# A minibinder for a Thiomicrorhabdus substrate-binding domain-containing protein

Target sequence: MVIVNPSVQAEDIDAQTLGRIYAMQIKNWNDGQPVRVFTFPSNSKVHHQFVISKMKIQPHQLERLWNRLIFTGTGRTPTVVKNVQEMLQKVKSTPGAIGYVTDSDVTSDVKVLVIGK

Starting binder sequence: SKEERFKIVMKRSLGFVEKKTDEIIELLKEGAPKEEVILQINNLIPYLEDMIEISKEFKEYLKKN

Predicted structure:
């Protein structure tokens, strides 16, 4: 489940847009609010499953993009959270935030973003 | 600085390689199917290739500076 801060007005986005958000290529929501990207560690199962299932790409493709941003100094990478509790806390407390959790972990404090084809 | 960014990227990649290696060994100890182990090795290899690429780019940077 992709989750966003309640301040995010979008109800759905496509997988390509989700991929561009996590690649740090989209920096603002349509209303101009800054996007704040949160992720689990790149070597975690939940991160692996998220990238494959929702973005439809291999995890190494995303990691390579982040490493390029760091090495060239041309951007920031997503903020890493340690666990589900931190993910939910950061998303609910950060305007413009986007993150992900499993279906069973979703709470009412965050908004679910529908990911299209 | 370029040097600091090189350090950051290499340390990130080393951390992933260490953890993935431990996972591969654990799968072997548990008797996982060889196809599953090979899949994890295939997922590891691109990270190593990227480390090589970044190292080559940093080397070229040093030659020019």
């Amino acid at each position: 489940m992709v989750i966003v801060n309640p301040s995010v007005q979008a109800e759905d986005i496509d997988a390509q847009t989700l991929g561009r958000i996590y690649a740090m290529q989209i920096k603002n929501w349509n209303d101009g609010q800054p996007v704040r990207v949160f992720t689990f560690p790149s070597n975690s199962k939940v991160h692996h499953q998220f990238v494959i299932s929702k973005m439809k790409i291999q995890p190494h493709q995303l990691e390579r993009l982040w490493n390029r941003l760091i090495f060239t100094g041309t951007g920031r990478t997503p903020t890493v959270v340690k666990n589900v509790q931190e993910m939910l806390q950061k998303v609910k407390s950060t305007p413009g935030a986007i993150g992900y959790v499993t279906d069973s972990d979703v709470t009412s404090d965050v908004k679910v973003l529908v990911i299209g084809k | 600085s370029k040097e600091e960014r090189f350090k950051i990227v290499m340390k990130r990649s080393l951390g992933f390689v260490e953890k993935k290696t431990d996972e591969i060994i654990e799968l072997l100890k548990e008797g996982a199917p060889k196809e599953e182990v090979i899949l994890q090795i295939n997922n590891l290899i691109p990270y190593l290739e990227d480390m090589i690429e970044i190292s080559k780019e940093f080397k070229e940077y040093l030659k020019k500076n």

All structures and binding effects described here come from computation, not from laboratory measurement.

## Step 1: R5T and E53D

Binder R5 lies against target I70, F71, T72 and G73, hydrogen-bonding to the F71 backbone, while binder E53 forms a salt bridge with target R64. The computed verdict on shortening both is an impaired binder, so the starting design stays.

No reliable pose emerges. The shorter side chains may fall short of their partners, though neither can be blamed individually.

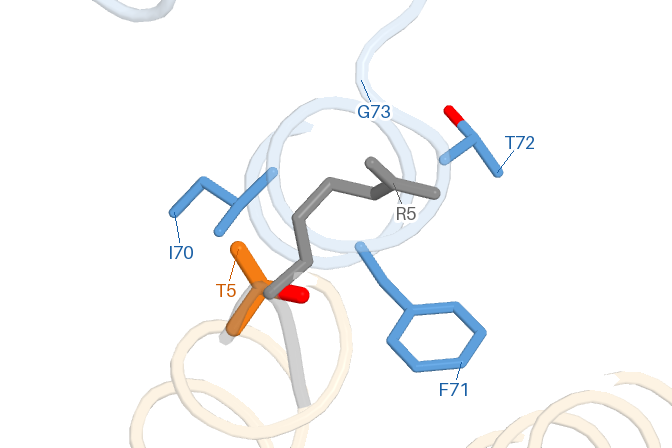
R5T beside target I70, F71, T72 and G73, with the old side chain gray, the new one orange and target residues blue. The close-ups each come from a single predicted structure, whose polar contacts are dashed; the description keeps to bonds found in a majority of the models.

## Step 2: E57I and F58N

Binder E57 pairs with target R68, and both it and binder F58 touch target F71. These mutations are predicted to weaken binding and are dropped.

The complex cannot be modelled with confidence. Removing a charge partner and an aromatic contact together is a plausible cause.

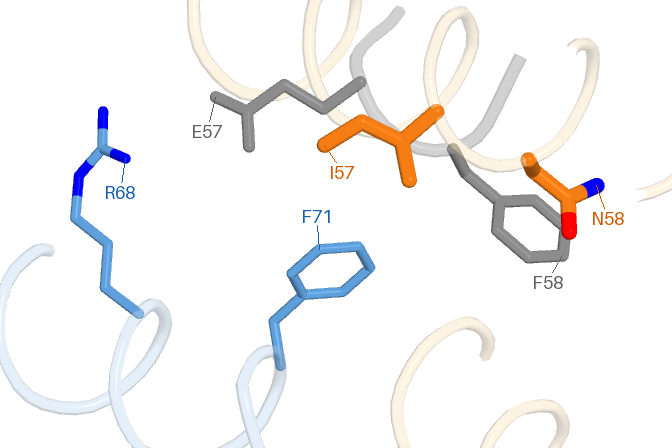
E57I and F58N with target R68 and F71.

## Step 3: R12E and Y47H

Binder R12 forms a salt bridge with target E63, hydrogen-bonds to N67 and touches I70. Binder Y47 rests on target H60 and E63. Compared with the starting design, the pair produces looser predicted binding and is discarded.

The pose is again uncertain, but a glutamate at position 12 would probably repel target E63.

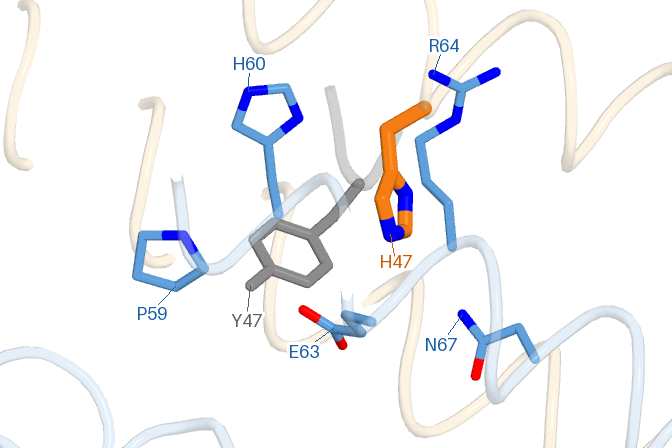
Y47H among target P59, H60, E63, R64 and N67.

## Step 4: P46G

Binder P46, in the second helix, sits against target H60. According to the prediction, the glycine variant binds better than the starting design and becomes the best design so far.

G46 only grazes target R64. Target H60 now meets binder F16 and hydrogen-bonds to binder N43, although several other contacts lapse. Removing the rigid proline ring may let the binder settle differently.

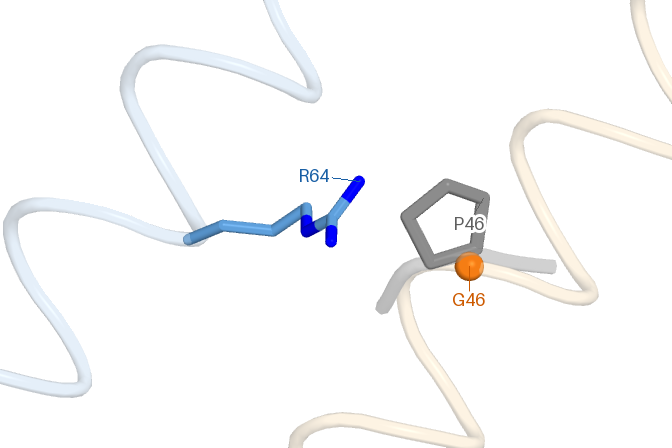
P46G near target R64, with the old binder superimposed on the new pose.

## Step 5: S13N and F16L

Binder S13 has no steady partner, and binder F16 touches target H60 and E63. According to the prediction, these mutations make the binder far better at holding the target, and both are kept.

N13 hydrogen-bonds to target N67, while L16 fits against target S42, N43 and E63. Binder K20 and N43 gain hydrogen bonds to target H48 and Q58, respectively. Asparagine's longer reach and leucine's smaller bulk may both help.

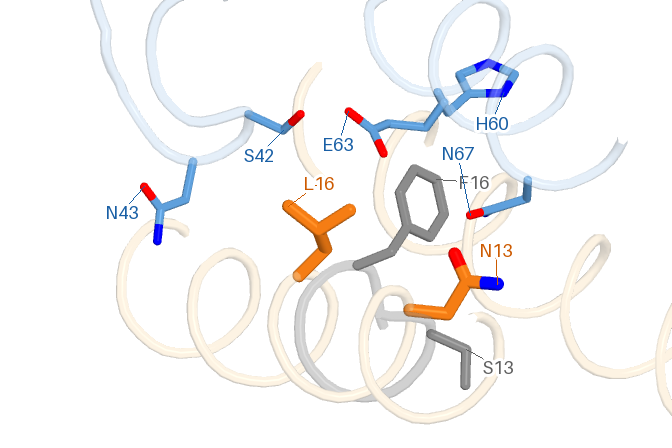
F16L and S13N with target S42, N43, H60, E63 and N67.

## Step 6: Y47R

Binder Y47 still leans on target H60 and E63. The computed verdict on arginine here is a severely impaired binder, and tyrosine stays.

R47 gains a salt bridge with target E63 but loses the ring's packing, and the hydrogen bonds to target H48 and Q58 disappear. The broad aromatic surface seems to be worth more than an extra charge pair.

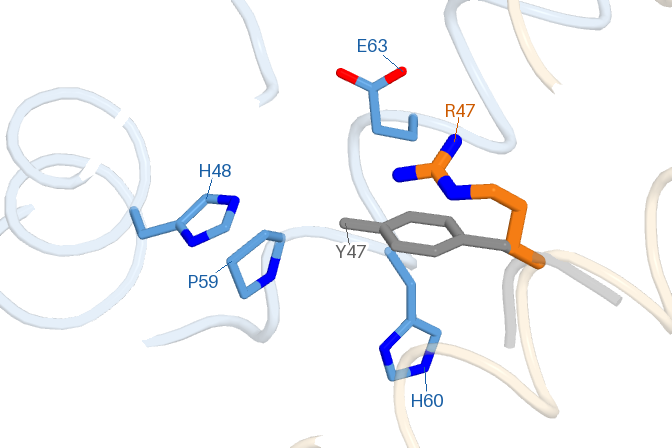
Y47R with target H48, P59, H60 and E63.

## Step 7: R12M and F58R

Binder R12 engages target E63, N67 and I70, and binder F58 touches target F71. The pair is predicted to weaken binding greatly and is rejected.

No dependable pose results. Methionine cannot form the salt bridge, and arginine puts a charge beside a nonpolar ring, so either could be responsible.

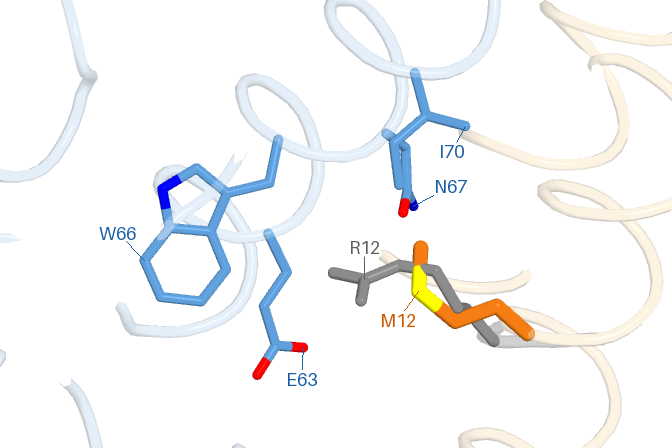
R12M with target E63, W66, N67 and I70.

## Step 8: R5Q and F6Y

Both original binder residues contact target F71, with R5 also bonding to its backbone and touching I70 and G73. Compared with the best design so far, these mutations produce looser predicted binding and are set aside.

Y6 keeps the ring contact. Q5 still touches target I70 and F71 but loses G73, and the backbone hydrogen bond passes to binder K2. As in step 1, arginine's reach may matter, though the added hydroxyl could also contribute.

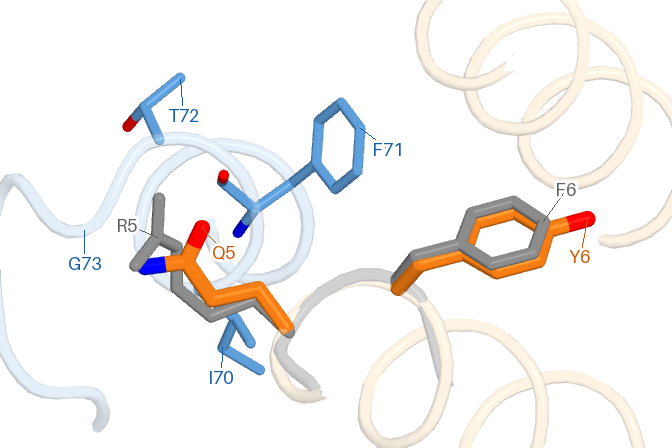
R5Q and F6Y with target I70, F71, T72 and G73.

## Step 9: D50G and E57Y

Binder D50 touches target R64 and hydrogen-bonds to N67, and both D50 and E57 pair with target R68. According to the prediction, this variant binds worse than the best design so far, which stands.

G50 barely reaches the target, and Y57 lies against target F71. Binder E49 replaces E53 as the partner of target R64. Losing both acids beside R68 probably outweighs the new packing.

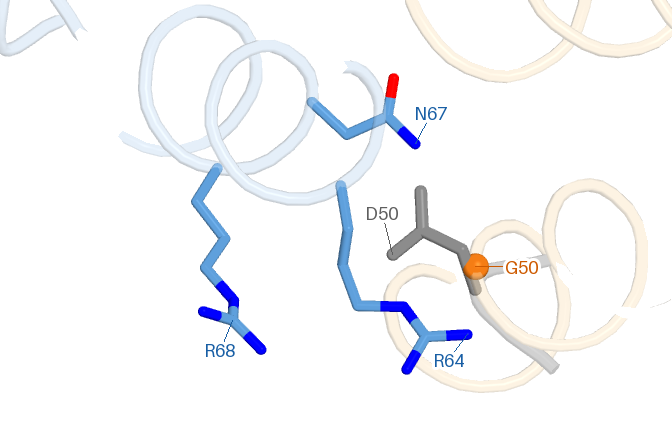
D50G with target R64, N67 and R68.

## Step 10: V9L and I54D

Binder V9 nestles among target N67, I70 and F71, and binder I54 also meets F71. According to the prediction, these mutations make the binder much worse at holding the target, so neither is retained.

The pose is unreliable. Aspartate would be costly to bury against F71, and leucine may crowd the space that valine fills.

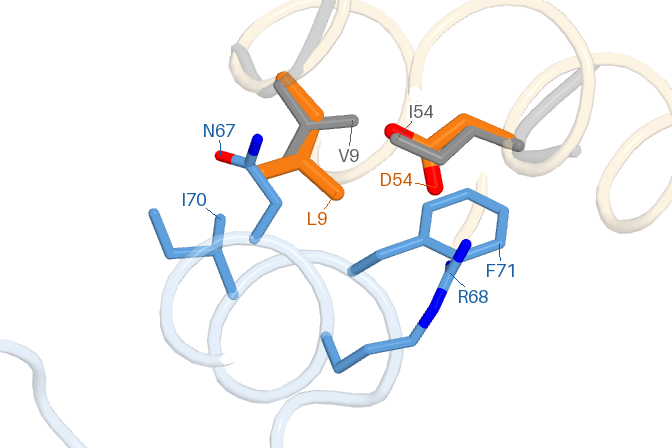
V9L and I54D with target N67, R68, I70 and F71, the variant superimposed on the earlier design's pose.

## Step 11: E57H

Binder E57 makes a salt bridge with target R68. For histidine here, the computed verdict is a greatly impaired binder, and glutamate remains.

H57 touches target F71 but forms no salt bridge. This lone mutation suggests that position 57 needs its negative charge, in agreement with steps 2 and 9.

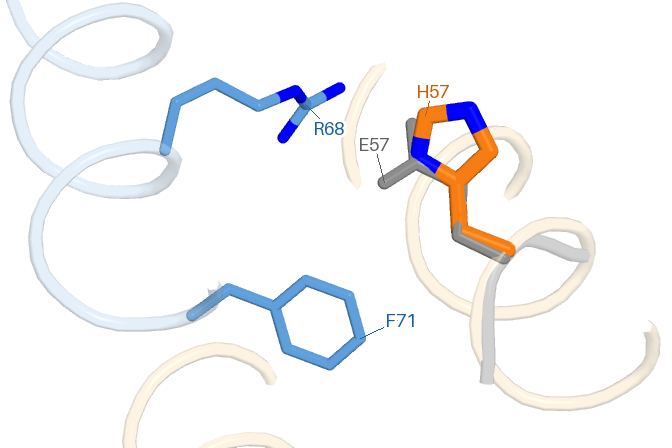
E57H with target R68 and F71.

## Step 12: K19F and K20Q

Binder K19 touches target N43, and binder K20 hydrogen-bonds to target H48. The pair is predicted to strengthen binding and is carried forward.

F19 spreads across target N43, S44 and K45, whereas Q20 merely brushes H48. Binder E23 also reaches target K45. Wider packing and less positive charge near that lysine are both plausible explanations.

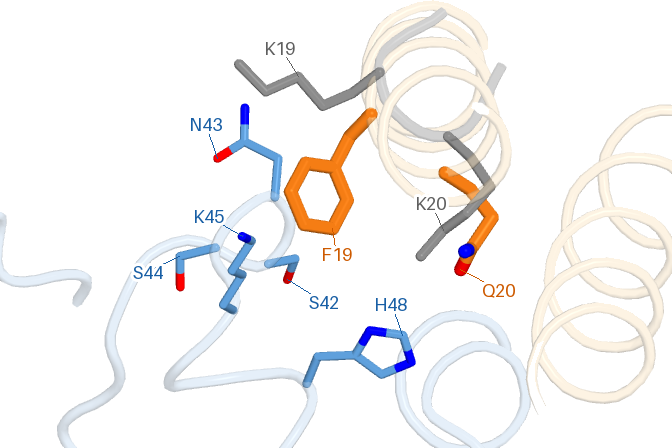
K19F and K20Q with target S42, N43, S44, K45 and H48.

## Step 13: E30S

Binder E30 makes no lasting contact with the target. Compared with the best design so far, serine produces roughly equivalent predicted binding and is not adopted.

S30 also lacks a partner, which probably explains the indifference.

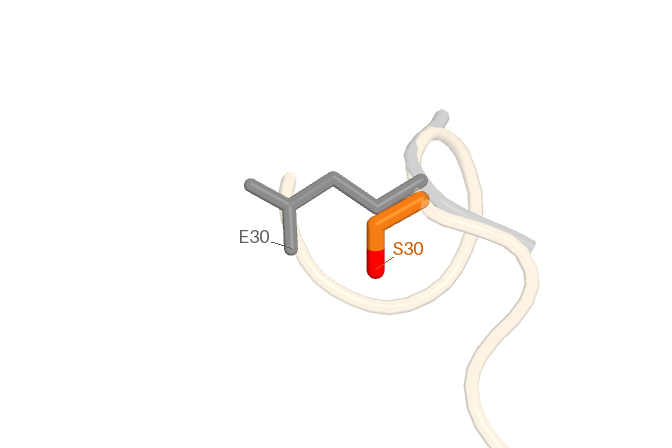
E30S, with no target residue close enough to draw.

## Step 14: V9I and Y47F

Binder V9 contacts target N67, I70 and F71, and binder Y47 contacts target H60 and E63. According to the prediction, this variant binds far worse than the best design so far and is abandoned.

I9 keeps valine's partners, and F47 adds target H48 and P59, but binder I8 and R12 lose target I70. These contacts do not readily explain so large a drop. The extra bulk at position 9 or the missing hydroxyl at 47 could be involved.

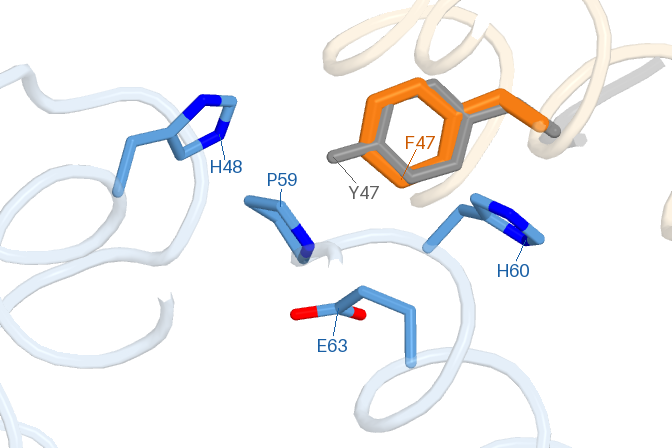
Y47F with target H48, P59, H60 and E63.

## Step 15: L16H and N42Q

Binder L16 rests on target S42, N43 and E63, while binder N42 only skims target H60. According to the prediction, these mutations make the binder worse at holding the target, and they are dropped.

H16 keeps the packing and adds hydrogen bonds to target S42 and E63, while Q42 lightly touches target Q58 and H60. The contacts leave the loss unexplained, although new hydrogen bonds do not always repay the cost of shedding water.

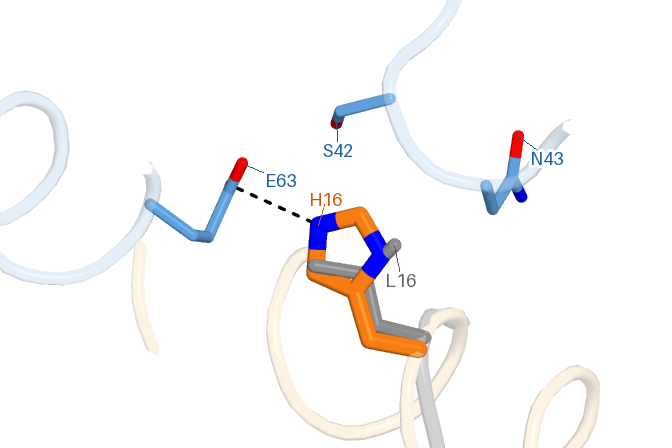
L16H with target S42, N43 and E63.

## Step 16: D50N and E57D

Binder D50 now pairs with target R64 and hydrogen-bonds to N67, while binder E57 pairs with target R68. The computed verdict is an improved binder, and both mutations are kept.

N50 stays against target R64 and hydrogen-bonds to the H60 backbone. D57 preserves the salt bridge and also touches target F71. Binder R12 trades target N67 and I70 for S42, and binder Y47 gains target H48 and P59. The gain may come from a closer fit that retains the charge at position 57.

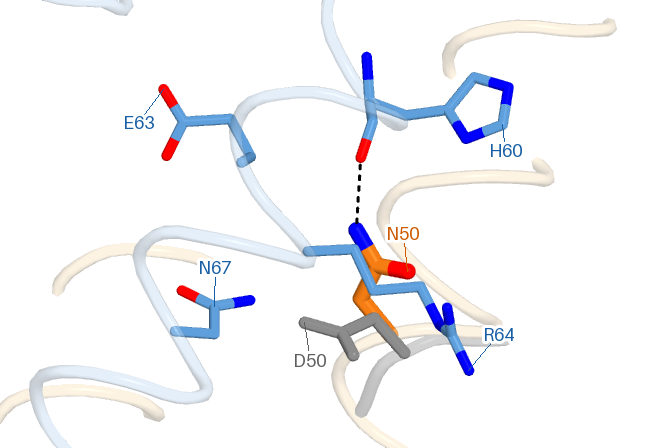
D50N with target H60, E63, R64 and N67.

## What the predictions favor

The best design overall carries S13N, F16L, K19F, K20Q, P46G, D50N and E57D. It has a confidently modelled interface and is predicted to bind far better than the starting design.

Final binder sequence: SKEERFKIVMKRNLGLVEFQTDEIIELLKEGAPKEEVILQINNLIGYLENMIEISKDFKEYLKKN

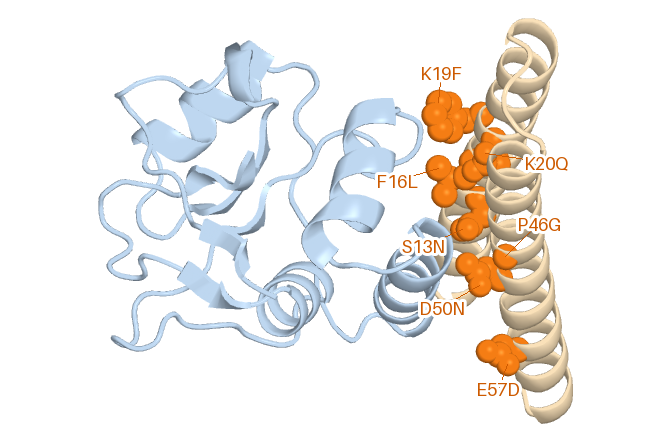
The final complex, with the target pale blue, the binder pale orange and side chains that differ from the start as orange spheres.

The predictions favor enclosing target I70 and F71 with nonpolar binder residues (F6, I8, V9, I54 and F58), with R5 reaching the F71 backbone. They also favor complementary charges: binder R12 opposite target E63, and acids at binder positions 53 and 57 facing target R64 and R68.

Binder N13 suits target N67, and binder L16 and F19 cover the stretch from target S42 to K45. Around target H60, the preferred binder residues are N43, Y47 and N50, with glycine rather than proline at position 46.

The changes to avoid are removing the acid at binder position 57 and exchanging Y47 for arginine. Evidence from paired mutations also argues, less firmly, against replacing R5 or R12, enlarging V9, or making positions 16, 54 and 58 polar.